Client: The target is recombination protein RecR: MAGYVATVEKLIAELGRLPGVGAKTAERLAHHILKVPAEEALALAEAIRQAKQRVGYCPICHNLVESDHELCAICRDPRRDHGIICVVEQCRDLMALESAGTYQGVYHVLHGRLAPLQGISAEHLTLESLERRMRSGTVREVILATNPNLEGDGTALWISQHLGGLGVPITKLARGLASGSTLEFANKEMLVDALNGRQAFHP

The starting minibinder is: MSELMRRMLEEAEWLLALIEYRLREKGFSEREVRRILGYFRRAVREAAAMSDEAMREVLEEMRSYALEVRNRPVR

Backbone model:
Amino acid sequence: MAGYVATVEKLIAELGRLPGVGAKTAERLAHHILKVPAEEALALAEAIRQAKQRVGYCPICHNLVESDHELCAICRDPRRDHGIICVVEQCRDLMALESAGTYQGVYHVLHGRLAPLQGISAEHLTLESLERRMRSGTVREVILATNPNLEGDGTALWISQHLGGLGVPITKLARGLASGSTLEFANKEMLVDALNGRQAFHP
Amino acid sequence: MSELMRRMLEEAEWLLALIEYRLREKGFSEREVRRILGYFRRAVREAAAMSDEAMREVLEEMRSYALEVRNRPVR
Repeated sequence: MAGYVATVEKLIAELGRLPGVGAKTAERLAHHILKVPAEEALALAEAIRQAKQRVGYCPICHNLVESDHELCAICRDPRRDHGIICVVEQCRDLMALESAGTYQGVYHVLHGRLAPLQGISAEHLTLESLERRMRSGTVREVILATNPNLEGDGTALWISQHLGGLGVPITKLARGLASGSTLEFANKEMLVDALNGRQAFHP
Repeated sequence: MSELMRRMLEEAEWLLALIEYRLREKGFSEREVRRILGYFRRAVREAAAMSDEAMREVLEEMRSYALEVRNRPVR
């Protein structure tokens, strides 16, 4: 076996288990970890340990929190409009919307999307808790912000069909091209949505 | 029935719902919608009676069609 010593092989193998990390990338990362000072390398290990021990999900919206018993910063913020829920697939989608700085409502994180063939059905998502929030009487609007693809649209449709009768208006994010973007780098689905959503120009 | 087939039938159900929604959004008539859904429902029923592979082929056709309808102009 013309490979690395066992401990290095283990490090490469574990890094290679990460999504999007192939064998060559895992090897490169392992060499970097071995090259830097021990305190720098072990800071990564400690960050992983701390995240796995401390991080949980907000009991209301399922966003990331430091403790399962605490509300996330958004849900506990009294300046937010708690009557508007933006539904997203993953915590990172929430972070993307927050980085824009213009949304003043709260969120609901599904932790996935419907994919029945992959064994992912409604009970594997936080859809029951979304229903409970919508039945609470304090929600005036639900915005569906699932990703603009087949699975995201199917998930949004499921929510509209199964939760649409609760008396809470359900809306969907507009789709199109970003201001200042170029057509050259837009993906096919963005271009299709922009063309199909074209509006009359009334200056 | 097997767990895989159960999942494939669930996939077919939500694909049917998505196809119906997109056809109506694109302005297809009720007659056209019923005809297209009838075709896919029949294909699913027949494939489920045949084999897992036949069912996979039908699901791939339905996914492809859902994507094709998305790209059509509103009628």

Consultant: All the structures and binding outcomes we discuss are computed predictions, not measurements.

Client: Will RecR be bound less tightly after the binder substitution R63L?

Consultant: Yes, less tightly, the prediction says. On helix 3, Arg63 lies against target Leu150 and forms a salt bridge with target Glu151. Leucine keeps only the nonpolar contact, so the charge pairing probably matters.

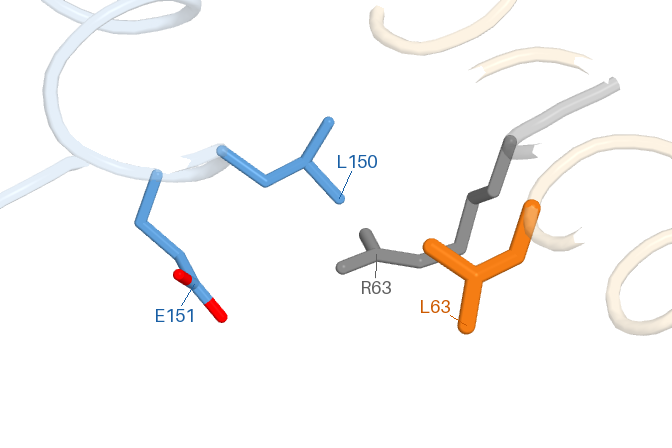
R63L beside target Leu150 and Glu151, with the old side chain gray, the new one orange and target residues blue. Only one of the repeated predictions is pictured each time, with dashes for its possible hydrogen bonds; some don't hold up in repeat predictions, and the text doesn't count them.

Client: I'm tempted to drop S29T. Would I miss a better binder?

Consultant: No, predicted binding is about the same. Neither serine nor threonine makes lasting contact with RecR from this loop.

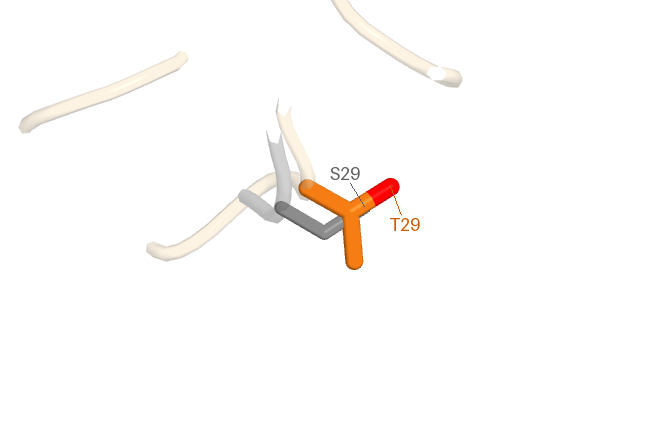
S29T, with no target residue near enough to draw.

Client: Tell me what E11Y/L18A does to affinity.

Consultant: It lowers predicted affinity sharply, leaving no reliable binding pose. On helix 1, Glu11 meets target Pro116 and Leu117 and hydrogen-bonds to the latter's backbone, while Leu18 covers target Leu150, Asp153, Gly154 and Leu157. Alanine may leave a hollow there, but this step alone cannot separate the substitutions.

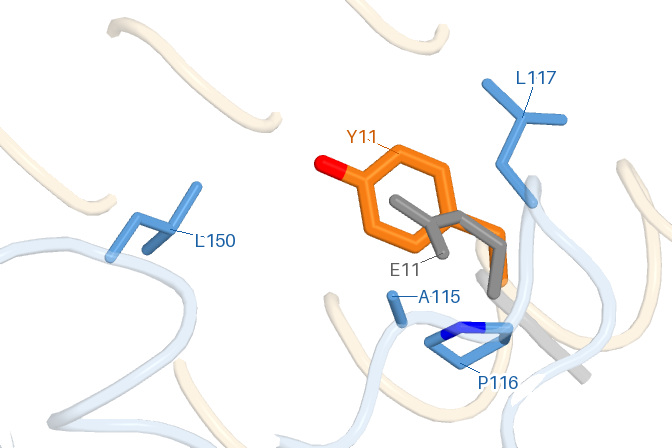
E11Y near target Ala115, Pro116, Leu117 and Leu150.

Client: Comment on whether A17K favours or disfavours binding.

Consultant: It does neither in the model. Both side chains merely graze target Leu157 and Gln161 from helix 1. Binder Leu67 loses contact with target Leu150, at no apparent cost.

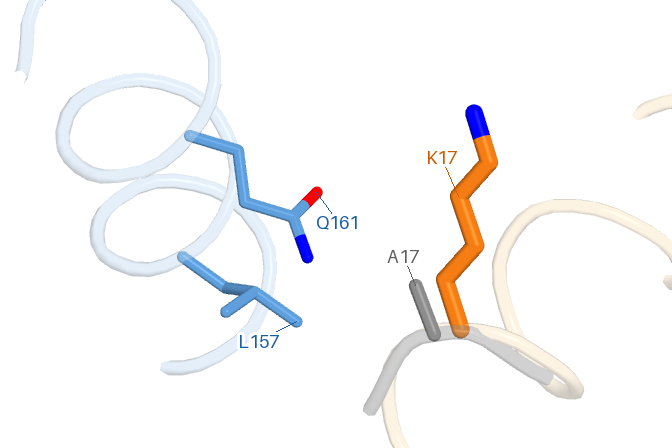
A17K beside target Leu157 and Gln161.

Client: Does Y21F loosen the hold on RecR?

Consultant: No, the predicted hold is about as tight. Either ring rests on target Leu157 from helix 1, suggesting the hydroxyl adds little in this design.

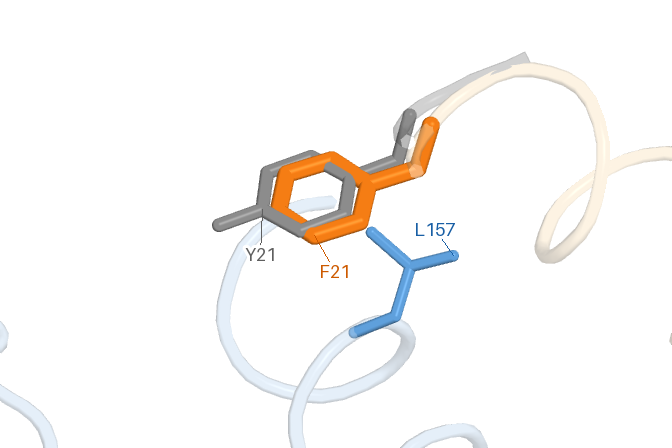
Y21F next to target Leu157.

Client: If I leave out E10V, am I missing an improvement?

Consultant: No, expected binding is similar. Valine meets target Pro116 from helix 1 as glutamate does, though binder Leu67 slips off target Leu150. The starting design remains our baseline.

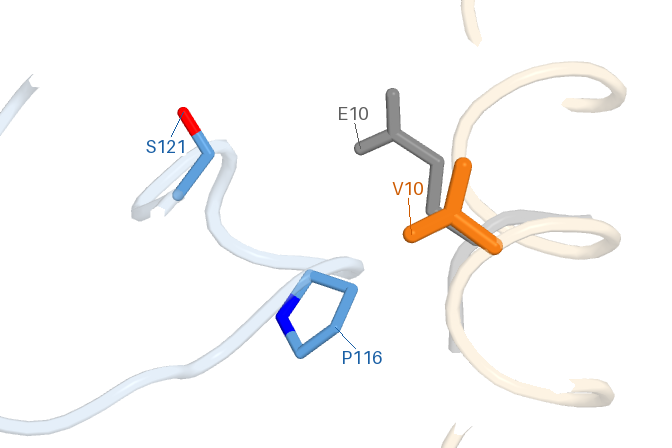
E10V with target Pro116 and Ser121.

Client: What does W14F do to affinity?

Consultant: It raises predicted affinity and becomes the baseline. On helix 1, Trp14 contacts target Pro116, Leu150, Glu151 and Gly154. Phenylalanine trades target Leu150 for Leu114, and binder Leu15 picks up the Leu150 contact. The smaller ring may fit this largely nonpolar patch more comfortably.

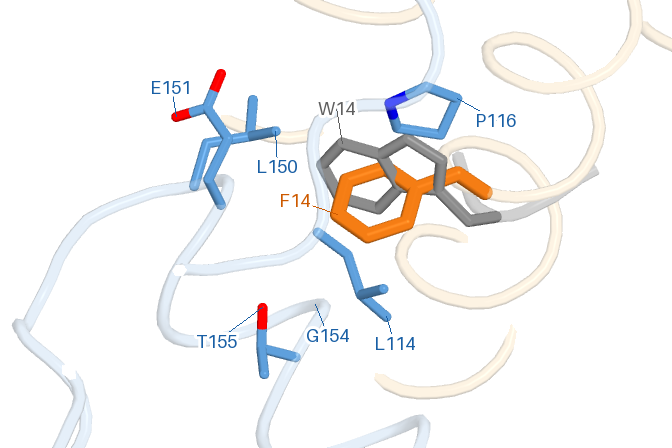
W14F among target Leu114, Pro116, Leu150, Glu151 and Gly154.

Client: Does E10A/F14M favour binding or disfavour it?

Consultant: Neither, as modelled. Met14 keeps target Pro116 and Gly154 but loses Leu114 and Glu151, and binder Glu11 loses its hydrogen bond. New packing may compensate: binder Ala10 and Arg7 settle against target Pro116, and binder Leu59 against target Leu117.

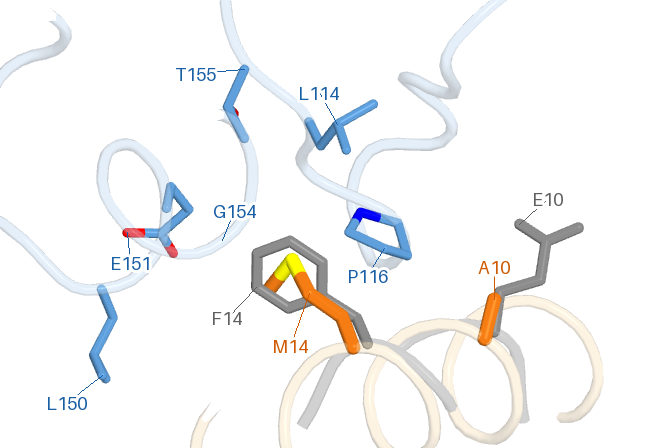
E10A/F14M near target Leu114, Pro116, Glu151 and Gly154.

Client: Will RecR be bound less tightly after E11Y alone?

Consultant: No, about equally tightly, by prediction. Tyrosine gives up the hydrogen bond but still covers target Pro116 and Leu117. That points toward L18A in the earlier collapse, although the baseline has since changed.

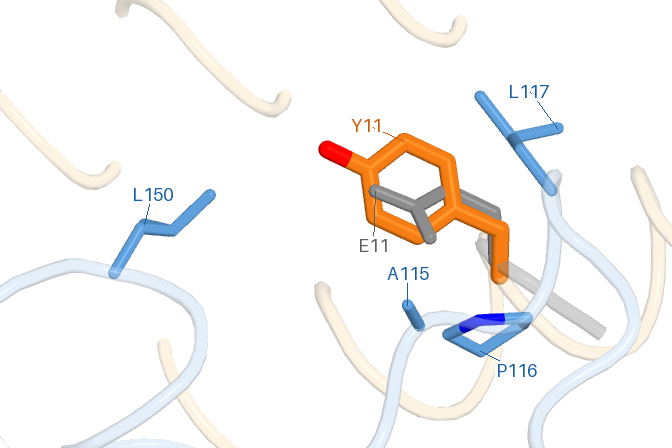
E11Y beside target Ala115, Pro116, Leu117 and Leu150.

Client: Would dropping R7L/E11I mean missing a better binder?

Consultant: No, drop it; predicted binding declines steeply, with no dependable pose. In the baseline, Arg7 on helix 1 lies along target Leu117 and Gly119, and Glu11 grips the same loop. Branched nonpolar side chains may lack the reach or polarity that loop needs, but neither substitution is isolated.

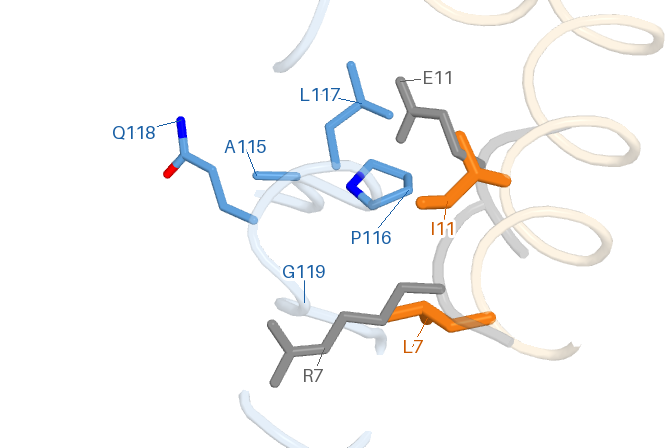
R7L/E11I along the target loop from Ala115 to Gly119.

Client: Tell me how F14Y/Y21M affects affinity.

Consultant: Computed affinity falls a long way. Tyr14 hydrogen-bonds to the backbone of target Glu151, Met21 still touches target Leu157, and binder Arg70 gains a salt bridge to target Asp153, while binder Leu15 leaves target Leu150. Burying a hydroxyl may be costly, but these contacts don't explain so large a loss.

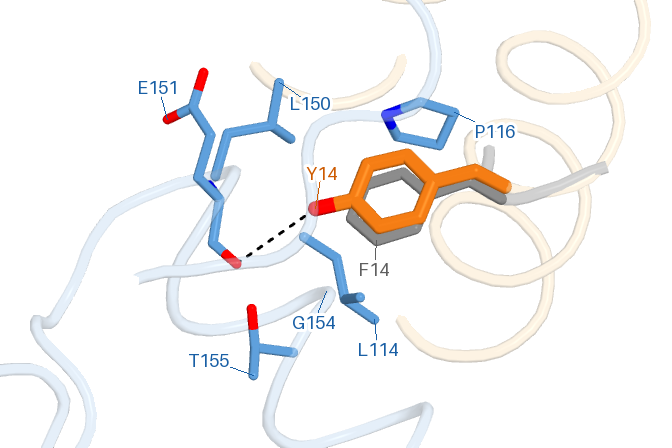
F14Y among target Leu114, Pro116, Glu151 and Gly154.

Client: Comment on whether F14E/L67E helps or hinders binding.

Consultant: It greatly hinders predicted binding, and no trustworthy pose emerges. Phe14 normally fills the patch by target Leu114 and Pro116, while Leu67 on helix 3 meets target Leu150. Carboxylates probably suit neither spot, especially with target Glu151 nearby.

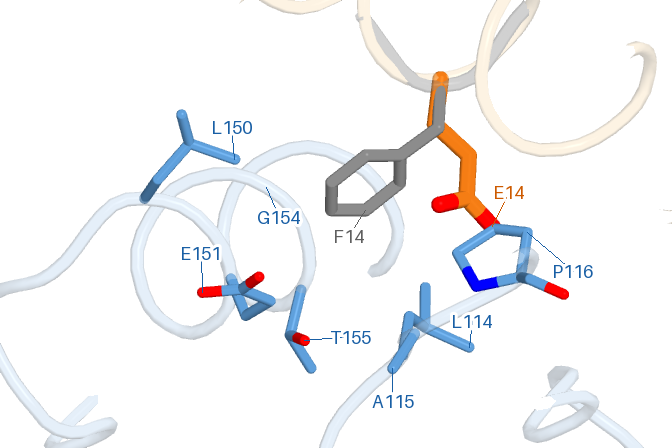
F14E laid onto the baseline's pose, near target Leu114, Pro116, Leu150 and Glu151.

Client: Is RecR held less tightly after R22L?

Consultant: No, more tightly in the prediction, so it joins the baseline. Arg22 on helix 1 pairs with target Asp153, whereas leucine only brushes that residue and target Leu150. Elsewhere, binder Tyr21 hydrogen-bonds to target Lys172, binder Arg70 to the backbone of target Pro148, and binder Ala66 meets target Leu150. These gains may outweigh losing the salt bridge, along with the contacts of binder Phe14 with target Glu151 and binder Leu15 with target Leu150.

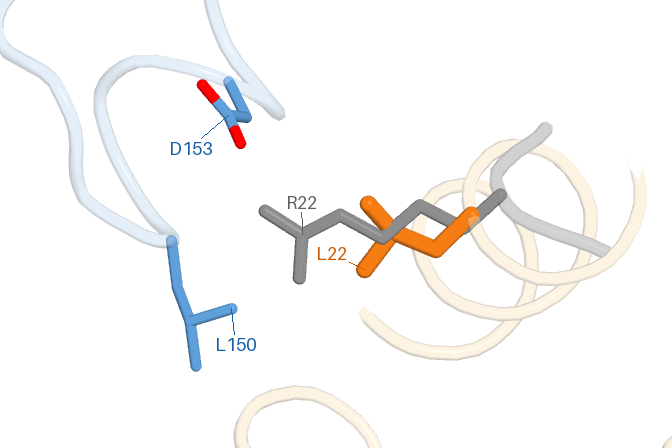
R22L beside target Leu150 and Asp153.

Client: I'm inclined to skip E10R/R70E. Would I lose a stronger binder?

Consultant: No, modelled binding hardly changes. Binder position 10 still just skims target Pro116. On helix 3, Arg70 pairs with target Asp153 but sits near positive Arg175. Glutamate reverses this, pairing with Arg175 while facing Asp153, and hydrogen-bonds to target Ser179 instead of Pro148. The exchanges plausibly cancel.

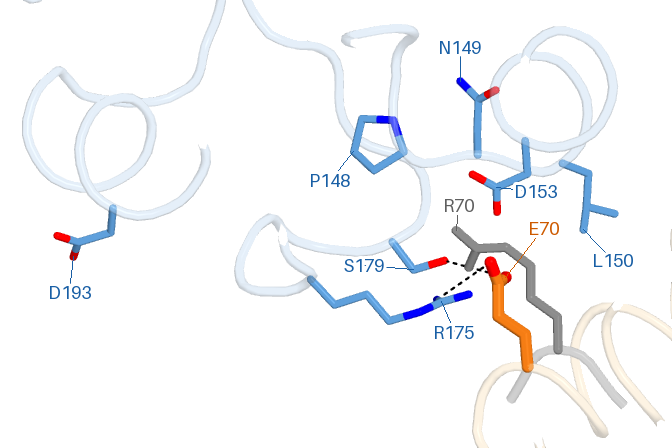
R70E among target Pro148, Asp153, Arg175 and Ser179.

Client: What happens to affinity with E11L/A66Y?

Consultant: It is predicted to fall. Leu11 keeps its packing but cannot hydrogen-bond to target Leu117. Tyr66 on helix 3 stays against target Leu150 and adds a hydrogen bond to target Asp153. Despite gains at binder Arg7 and Phe14, binder Tyr21, Arg63 and Leu67 lose their respective links to target Lys172, Glu151 and Leu150. The bulky tyrosine may shift the interface, though either substitution could be responsible.

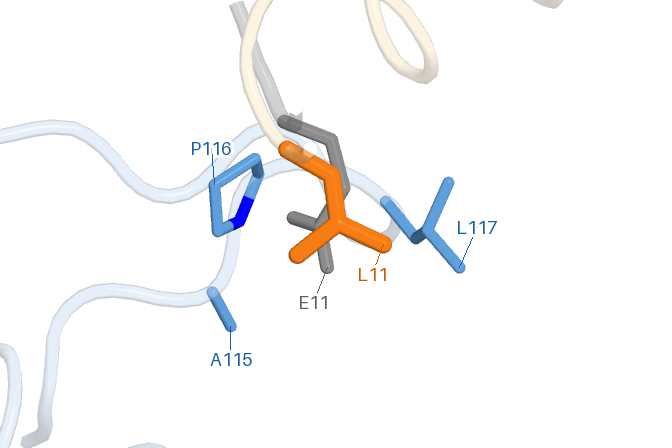
E11L beside target Ala115, Pro116 and Leu117.

Client: Does L22Y/R56M favour or disfavour binding?

Consultant: It favours predicted binding, and both substitutions are kept. Tyr22 lies against target Leu150 and Asp153, which leucine scarcely reaches, and hydrogen-bonds to Asp153. On helix 3, Met56 meets target Leu117, where arginine has no lasting contact. Binder Phe14 also regains target Glu151. Either substitution, or both, could supply the benefit.

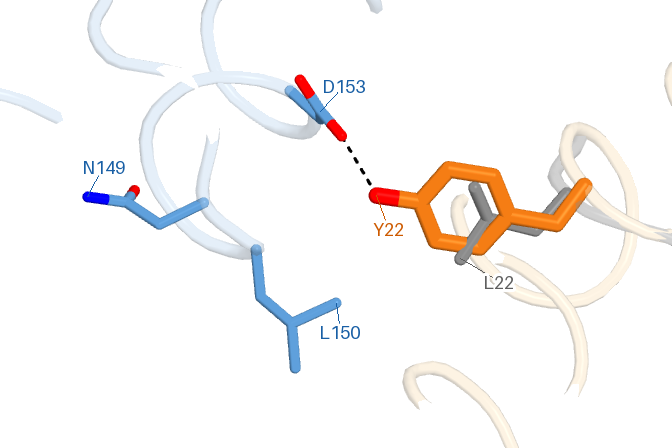
L22Y beside target Asn149, Leu150 and Asp153.

Client: Which design ranks best overall?

Consultant: The one carrying W14F/R22Y/R56M, predicted to bind far better than the start, with a confidently modelled interface: MSELMRRMLEEAEFLLALIEYYLREKGFSEREVRRILGYFRRAVREAAAMSDEAMMEVLEEMRSYALEVRNRPVR

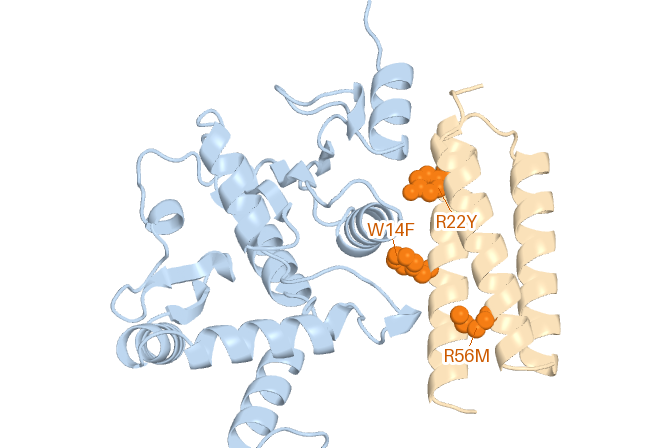
The whole complex, with RecR pale blue, the binder pale orange and the W14F/R22Y/R56M side chains as orange spheres.

Client: So what does RecR want from a binder?

Consultant: The predictions favour a nonpolar centre, with binder Phe14 against target Leu114, Pro116 and Gly154, and binder Leu18, Ala66 and Leu67 around target Leu150. Nearby, they favour side chains that both pack and make polar links: binder Arg63 to target Glu151, and binder Tyr21 and Tyr22 to target Lys172 and Asp153. At binder position 22, even leucine outranks arginine. Binder Arg7, Glu11 and Met56 hold the target loop around Leu117, with tyrosine tolerated at 11.

Substitutions at binder positions 10, 17 and 29 appear to matter little. The predictions argue against leucine at 63 and, on the evidence of paired substitutions only, against acids at 14 and 67, alanine at 18, branched nonpolar residues at both 7 and 11, F14Y/Y21M and E11L/A66Y.